The target is the bifunctional protein PyrR from Chrysiogenaceae.

Target sequence: MREIMSARDVDHALTRVASQIIEKHKDISATMVVGLRTRGEHLGRRLVEKLKQMTGHEVPFGVMDSTLYRDDLSMAQSAPVLKGPLAAFDFDGKKVIIVDDVLYTARTIRSALYCVMDQGRPALVEIFVLIDRGHNELPLYAEYVGMKVPTFRDERVKVCLQEIDDEDRVYILQSKDGE

Starting antibody Fv, numbered sequentially along each chain: VH: QVQLVQSGAEVKKPGASVKVSCKASGYTFTDYNISWVRQAPGQGLEWMGVIKANGKTRYAQKLQGRVTMTTDTSTSTAYMELRSLRSDDTAVYYCARREMGTMDVWGQGTTVTVSS VL: DIQMTQSPSSLSASVGDRVTITCRASEDVDNDHSWYQQKPGKAPKLLIYANEFLETGVPSRFSGSGSGTDFTLTISSLQPEDFATYYCQQNIRGHTFGQGTKLEIK

Backbone model:
């Protein structure tokens, strides 16, 4: 395995992305953040906190649990679960930022985008991922990226966050032989 | 060579406290978290908690209020203290280095016996 | 807490056999799952992390598979040194171990 982001790098990436959002949105009062469970939720909460620290505005935050929704096995049995106050999902006319930890084939992001568009009529939808590892199978990409890291298909990116993993670090994983 | 060396076996009476040490070598101590895991005789593994490199701790809910984990960075040593000991606290206590939420390097274990 | 249930609790097998041990989580743990081996009187040893990646020094006859709630450890051709107790672990919400699977010589 190989470390590609330290705790400082993760924090710096979140600060940079918060600044990019502020510059692009200009008026943060119409911005909303939706974090994808599990690690996108924690990245999303941190992003909202940085936006609050930098602008004084409390950006609405909701959580989307899409683990019950699988687009690679034909018809899903249930819609993604939405968690948070009702106002965090009032998307009409809003600038919605979907947050996840890793962008790979873009299939998870497509499912999240579908759910957002099913809930309302946002003015725009943007995607933030901490890591873009390449290998998009759909014409979707993230507007905000912490780090773009080309990877082989047999590698896996692991994002570790203090809230779950008791550390902030990002790794590239490969199997190690026992010889 | 990465290594965790624990303090020796302890015999305690119910109501007492025990403090187990775990000295690290072969790596930068402040770069990794330390978890503590115990194993009662003939039983499985029970996660007790973690002490992070920044000194913050997270404990298993069952042990909240009875356990304290600390470190001494100048000696590269982690400590686990368990208070108000009961007979069901008799176990082997392990420290382990954390990486990505797993425990990749383990100490040799410290047997703690609680008997009246 | 997420409960981890291993199956079977014990297993007898011969050298050369293919062995499969399963672990079921009470909630989705994604790929935040690991396997440990423990021999009598010894500390546990990490075998597999992030569900499918072998730790350094672990023979390739060991493999991990599954995701979400159902996980499998497979030993493709059992060796004499593989007789031990095996534990699964989740590490997404707290840390819980399975109850263990004792693998004995037949």
């Amino acid at each position: 395995m190989r470390e590609i982001m330290s705790a400082r790098d993760v924090d710096h990436a979140l600060t940079r992305v918060a600044s990019q959002i502020i510059e692009k949105h200009k008026d943060i009062s119409a911005t909303m953040v939706v974090g994808l469970r599990t690690r996108g939720e924690h990245l999303g909460r941190r992003l909202v906190e940085k936006l609050k620290q930098m602008t004084g505005h409390e950006v609405p935050f909701g959580v989307m649990d899409s683990t019950l929704y699988r687009d690679d096995l034909s018809m899903a049995q249930s819609a993604p679960v939405l968690k948070g106050p009702l106002a965090a999902f009032d998307f009409d006319g809003k600038k919605v930022i979907i947050v996840d930890d890793v962008l790979y084939t873009a299939r998870t992001i497509r499912s999240a985008l579908y759910c957002v568009m099913d809930q309302g009529r946002p003015a725009l939808v943007e995607i933030f991922v901490l890591i873009d590892r390449g290998h998009n199978e759909l014409p979707l990409y993230a507007e905000y990226v912490g780090m773009k890291v080309p990877t082989f298909r047999d590698e896996r990116v692991k994002v570790c966050l203090q809230e779950i993993d008791d550390e902030d670090r990002v790794y590239i994983l490969q199997s190690k032989d026992g010889e | 060579q990465v290594q965790l060396v624990q303090s020796g076996a302890e015999v305690k009476k119910p109501g007492a406290s025990v403090k187990v040490s775990c000295k690290a070598s072969g790596y930068t101590f402040t770069d990794y978290n330390i978890s503590w895991v115990r194993q009662a005789p003939g039983q499985g593994l029970e996660w007790m908690g973690v002490i992070k490199a920044n000194g913050k701790t997270r404990y298993a809910q069952k042990l909240q209020g009875r356990v304290t984990m600390t470190t001494d960075t100048s000696t590269s040593t982690a400590y686990m203290e368990l208070r108000s000991l009961r007979s069901d606290d008799t176990a082997v206590y392990y420290c382990a280095r954390r990486e990505m939420g797993t425990m990749d390097v383990w100490g040799q274990g410290t047997t703690v016996t609680v008997s009246s | 807490d997420i409960q981890m249930t291993q199956s079977p609790s014990s297993l007898s097998a011969s050298v050369g056999d293919r062995v499969t041990i399963t672990c079921r989580a009470s909630e989705d743990v994604d790929n935040d799952h690991s396997w440990y081996q423990q021999k009598p009187g010894k500390a546990p040893k990490l075998l597999i992390y992030a569900n499918e990646f072998l730790e350094t020094g672990v023979p390739s006859r060991f493999s991990g598979s599954g995701s979400g709630t159902d996980f499998t450890l497979t030993i493709s051709s059992l060796q004499p040194e593989d007789f031990a107790t095996y534990y699964c672990q989740q590490n997404i919400r707290g840390h819980t171990f399975g109850q263990g699977t004792k693998l004995e010589i037949k």

Every structure and binding outcome here was computed, and none was measured in an experiment.

## Trial 1: VL 55

After VL E55R, the predicted interface was less stable than the starting design's. E55, in CDR-L2, had grazed target K176, and the variant could not be placed confidently. Swapping a negative charge for a positive one beside a lysine may have caused repulsion.

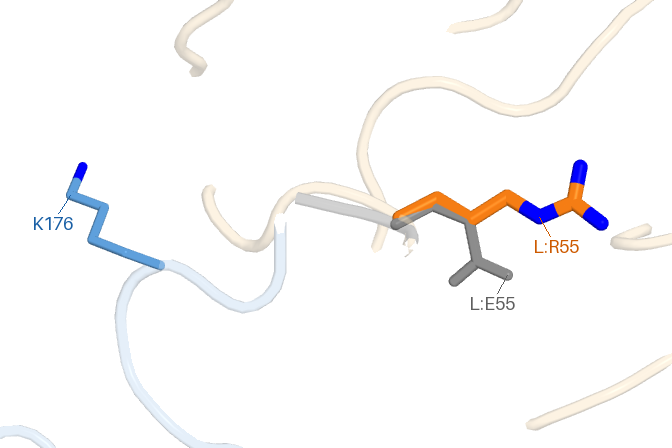
VL E55R near target K176, with the old side chain gray, the new one orange and target residues blue. These views use one predicted model apiece and draw its polar contacts as dashes; the description keeps to bonds found in a majority of the models.

## Trial 2: VH 33, VL 50

VH N33K + VL A50I fell behind the baseline in predicted affinity. VH N33 had hydrogen-bonded to the backbone of target D166, and the VL A50 backbone to target R156. No reliable pose emerged, though either larger side chain might have crowded a close polar contact.

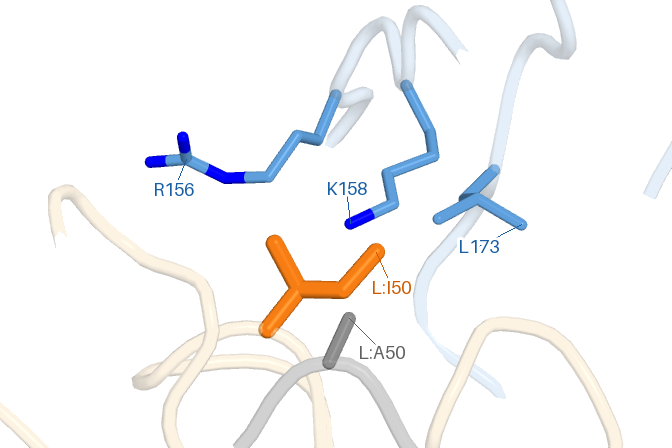
VL A50I with target R156, K158 and L173.

## Trial 3: VH 31, VL 28

VH D31S + VL D28I appeared to boost binding in the predictions and became the baseline. VH S31 kept the backbone hydrogen bond to target R169, while VL I28 packed against target T67, which aspartate had only brushed. VL N31 gained hydrogen bonds to target R156 and K158, and VL T56 lost its bond to target K176. Neither edit could be credited alone.

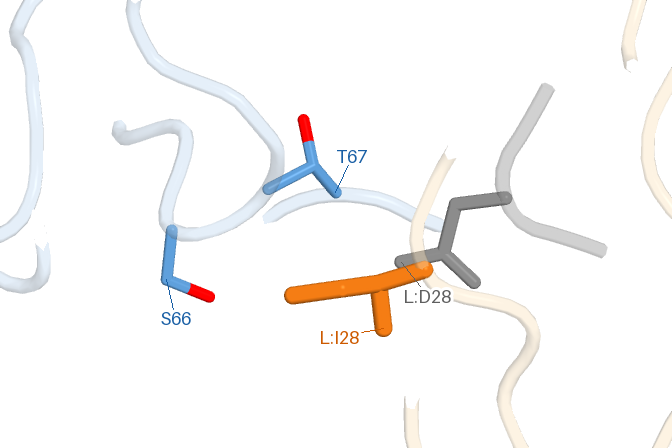
VL D28I with target S66 and T67.

## Trial 4: VL 91

With VL N91S, the binder was predicted to bind more readily, and the edit was kept. Both asparagine and serine made only glancing contact with target I164 and D165, so the contacts did not explain the gain. A smaller side chain may simply have fitted CDR-L3 better.

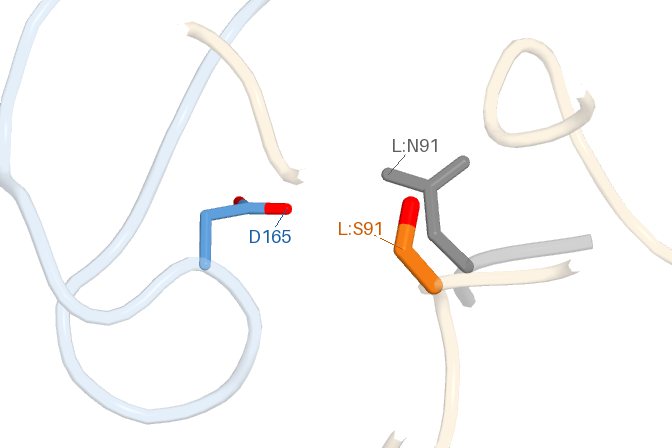
VL N91S beside target D165.

## Trial 5: VH 98, VL 28 and 93

VH R98L + VL I28D + VL R93Y gave a more stable modelled interface and became the baseline. VL R93 had held a positive charge near target R37. Tyrosine instead packed against and hydrogen-bonded to R37 while keeping a bond to target T38, and VL E27 gained a salt bridge to R37. The restored VL D28 packed on target T67.

Relief of repulsion may have helped, since the trio advanced even though VH R98L gave up a salt bridge to target D166 and a hydrogen bond to the target's D165 backbone.

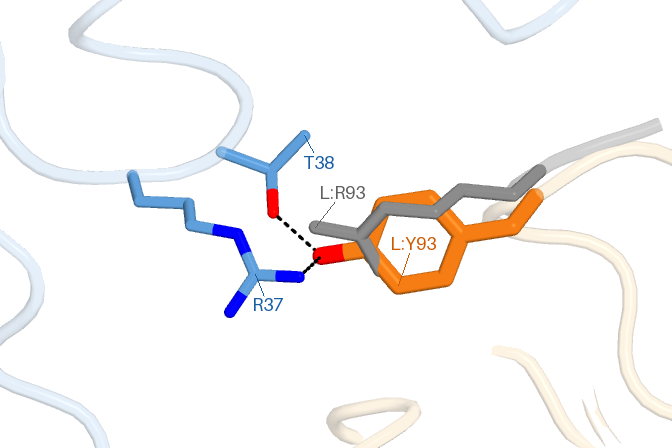
VL R93Y with target R37 and T38.

## Trial 6: VH 31, VL 30 and 93

VH S31N + VL D30L + VL Y93F came out about even in predicted affinity and was not adopted. VH N31 retained the backbone bond to target R169. VL L30 lost aspartate's salt bridge to target R70, VL F93 made no lasting contact, and the bridge from VL E27 to target R37 disappeared. Those polar contacts therefore seemed dispensable.

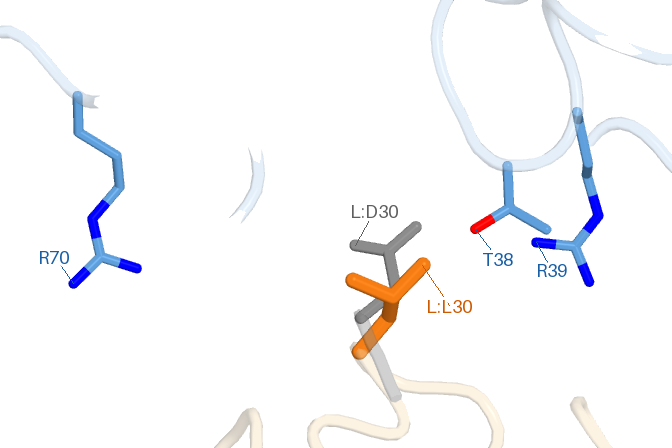
VL D30L with target T38, R39 and R70.

## Trial 7: VH 100, VL 32 and 53

VH M100I + VL D32Y + VL F53M severely compromised predicted binding, leaving no trustworthy pose. VH M100 had packed against target M1, C160, Y171 and L173. VL D32 had formed salt bridges with target R39 and K158, and VL F53 had rested on target R156, L173 and Q174. Lost charge pairing, lost aromatic packing or isoleucine's branched shape could each have been responsible.

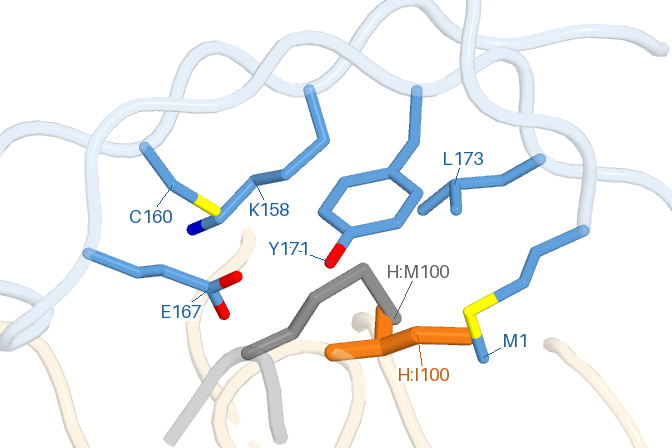
VH M100I, overlaid on the baseline pose, with target M1, C160, Y171 and L173.

## Trial 8: VH 52 and 100, VL 92

Carrying VH K52R + VH M100A + VL I92L, the binder was expected to bind much as before, so the baseline stayed. VH R52 kept the salt bridge to target D166 but lost the hydrogen bond to target Q162. VH A100 packed on target M1, K158 and Y171 and preserved the backbone bond to target E167, suggesting that methionine's length was unnecessary. VL L92 still lay against target T38.

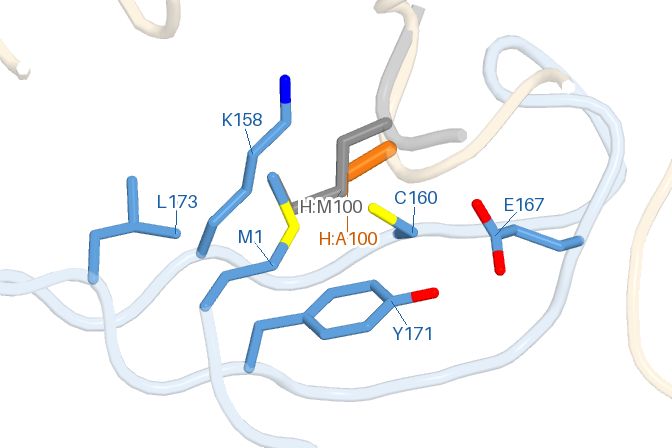
VH M100A with target M1, K158, E167 and Y171.

## Trial 9: VH 52, VL 53, 91 and 92

After VH K52G + VL F53E + VL S91A + VL I92V, the computed interface was far less stable, with no dependable pose. Glycine removed the VH side chain that engaged target Q162 and D166, and glutamate replaced the VL ring lying on target L173. These looked costlier than the small trims in CDR-L3, near target I164 and T38, but none was isolated.

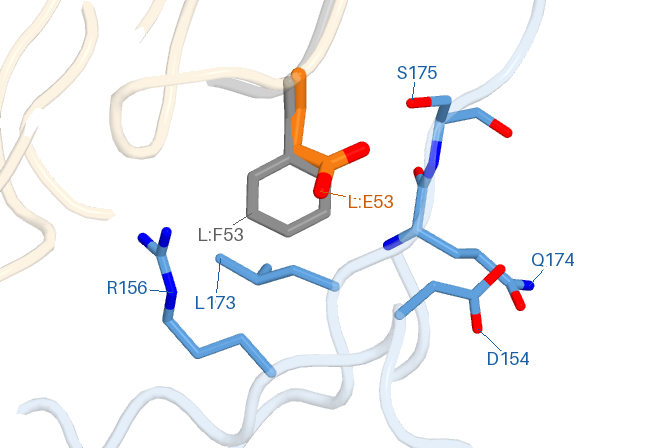
VL F53E, overlaid on the baseline pose, with target R156, L173 and Q174.

## Trial 10: VH 31, VL 31

The predicted affinity of VH S31D + VL N31D roughly matched the baseline, which was retained. VL D31 added a salt bridge to its packing on target R156, whereas VH D31 lost the backbone bond to target R169. The changes may have cancelled, or both may have mattered little.

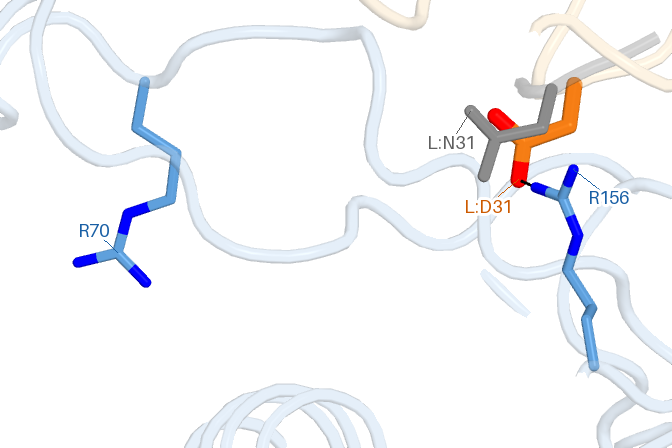
VL N31D with target R70 and R156.

## Trial 11: VL 30 and 93

VL D30H + VL Y93K appeared neutral in the modelling and was set aside. VL H30 traded the salt bridge with target R70 for a hydrogen bond to target T38. VL K93 held no persistent contact, again suggesting that tyrosine's bonds to target R37 and T38 were optional.

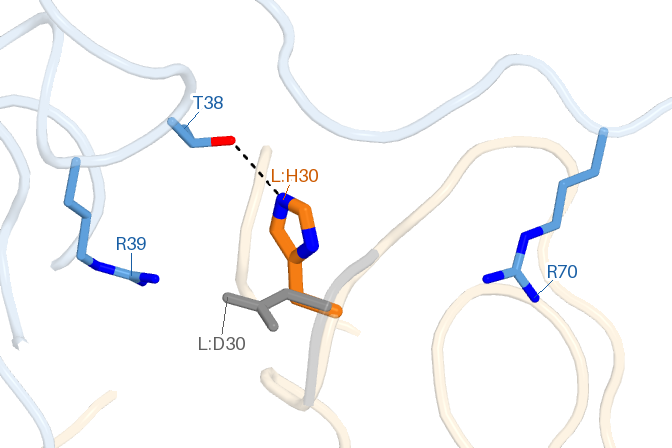
VL D30H with target T38, R39 and R70.

## Trial 12: VH 58 and 98, VL 53 and 54

With VH R58K + VH L98F + VL F53L + VL L54I, the binder was predicted to bind far less readily and could not be positioned with confidence. VH R58 had bonded to the target's I164 backbone and paired with target D166, an arrangement lysine might not reproduce. VH L98 and VL L54 had only skimmed the target, though new shapes there could have clashed. Once more, a steep drop accompanied removal of the VL F53 ring.

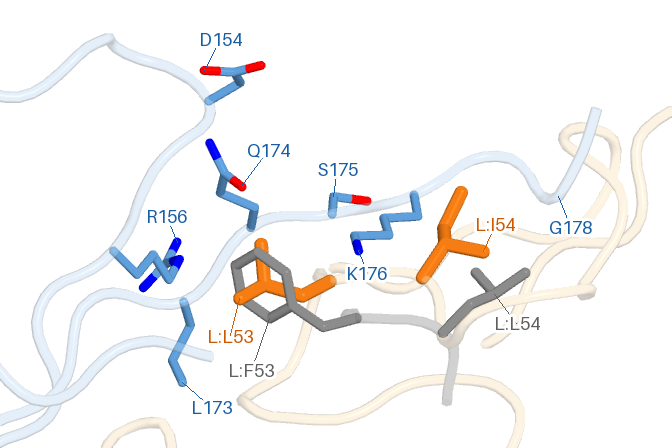
VL F53L + VL L54I with target R156, L173, Q174 and K176.

## Trial 13: VH 54 and 100, VL 56 and 93

VH N54D + VH M100A + VL T56V + VL Y93K made the predicted interface more stable and became the baseline. VH A100 again packed on target M1, K158 and Y171, and its neighbour VH E99 now packed on M1 and Y171, perhaps using the freed space. VH D54 and VL K93 made no sustained contact, and VL V56, like threonine, only grazed target K176. VH M100A and VL Y93K had each appeared in a neutral combination, so the source of the gain remained uncertain.

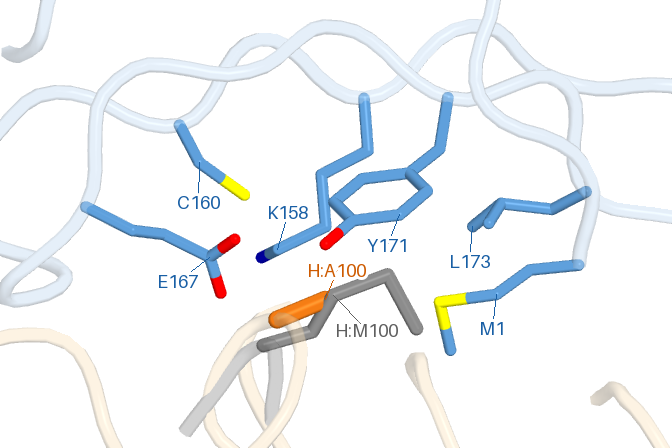
VH M100A with target M1, K158, C160, Y171 and L173.

## Trial 14: VH 52, VL 92

VH K52R + VL I92L trailed the baseline in predicted affinity. VH R52 kept the hydrogen bond to target Q162 but lost the salt bridge to target D166, while VL L92 still packed on target T38. Here, as in trial 8, arginine held only part of lysine's network, possibly because its broader tip fitted less well.

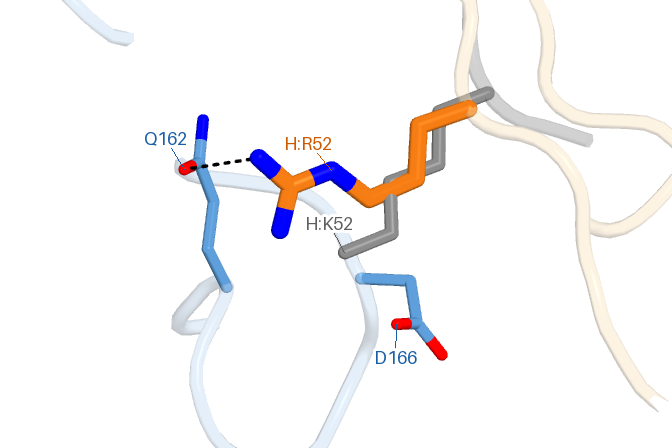
VH K52R with target Q162 and D166.

## Trial 15: VH 31, VL 28 and 30

VH S31G + VL D28A + VL D30W left computed binding about the same and was not kept. VH G31 preserved the bond to target R169, which needs only the backbone. VL A28 lost light contact with target T67 and L68, while VL W30 packed on target T67, R70 and L73. The added aromatic packing brought no evident net benefit.

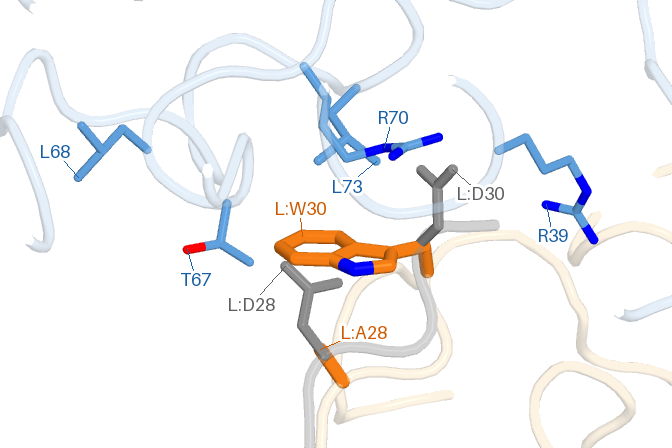
VL D30W + VL D28A with target T67, L68, R70 and L73.

## Trial 16: VH 52, VL 31 and 92

Given VH K52R + VL N31L + VL I92L, the binder was expected to bind less readily. VH R52 again lacked the salt bridge to target D166, and VL L92 stayed on target T38. VL L31 lost asparagine's packing on target R156, which also lost its hydrogen bond to VL A50 and its packing with VL E52. Leucine may have disturbed this polar cluster, but the other two edits had already fallen behind without it.

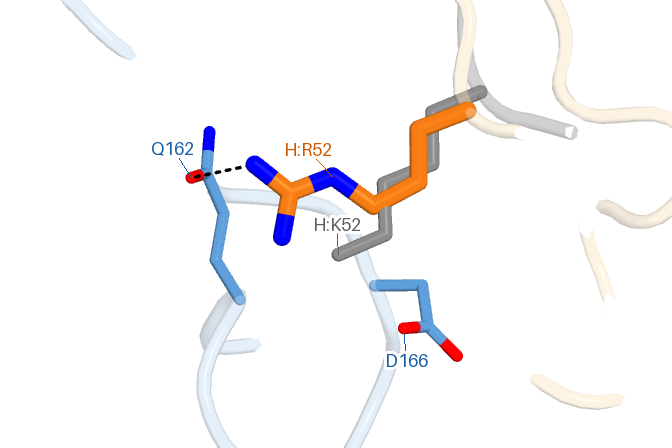
VH K52R beside target Q162 and D166.

## The resulting design

The best design came from trial 13, with a confident modelled interface and far better predicted binding than the start. It carried VH D31S + N54D + R98L + M100A and VL T56V + N91S + R93K.

Final sequence: VH: QVQLVQSGAEVKKPGASVKVSCKASGYTFTSYNISWVRQAPGQGLEWMGVIKADGKTRYAQKLQGRVTMTTDTSTSTAYMELRSLRSDDTAVYYCARLEAGTMDVWGQGTTVTVSS VL: DIQMTQSPSSLSASVGDRVTITCRASEDVDNDHSWYQQKPGKAPKLLIYANEFLEVGVPSRFSGSGSGTDFTLTISSLQPEDFATYYCQQSIKGHTFGQGTKLEIK

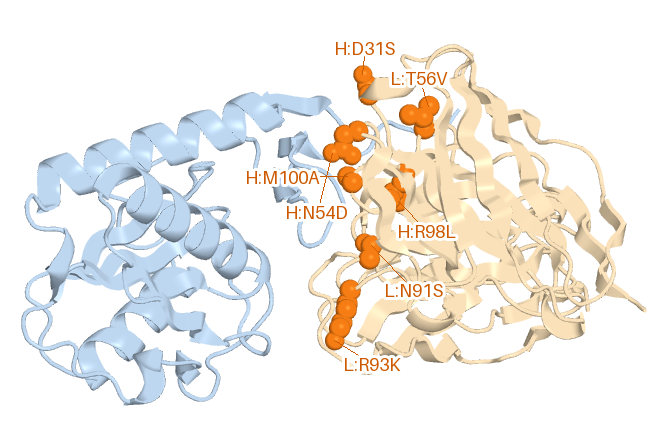
The final complex, with the target pale blue, the binder pale orange and side chains that differ from the start as orange spheres.

## What the target wants

The predictions favored surrounding target D166 with the positive charges of VH K52 and R58, a hydrogen bond from VH N33 and packing from VH V50. The target's basic residues suited acidic partners: VL D32 for R39 and K158, and VL E52 for R156, supported by polar VL N31 and small VL A50. Aromatic VL Y49 and F53 covered target L173, while VH E99 and A100 packed on target M1 and Y171, and VL I92 on target T38.

Serine was preferred to asparagine at VL 91, the only gain traced to a single edit. VH 31, VL 30 and VL 93 tolerated varied side chains, and extra contacts there did not reliably help.

The predictions argued against arginine at VL 55, near target K176. They also disfavored replacing VL F53, VL D32, VH K52 or VH R58, and enlarging VH N33 or VL A50, although those warnings rested on combined edits.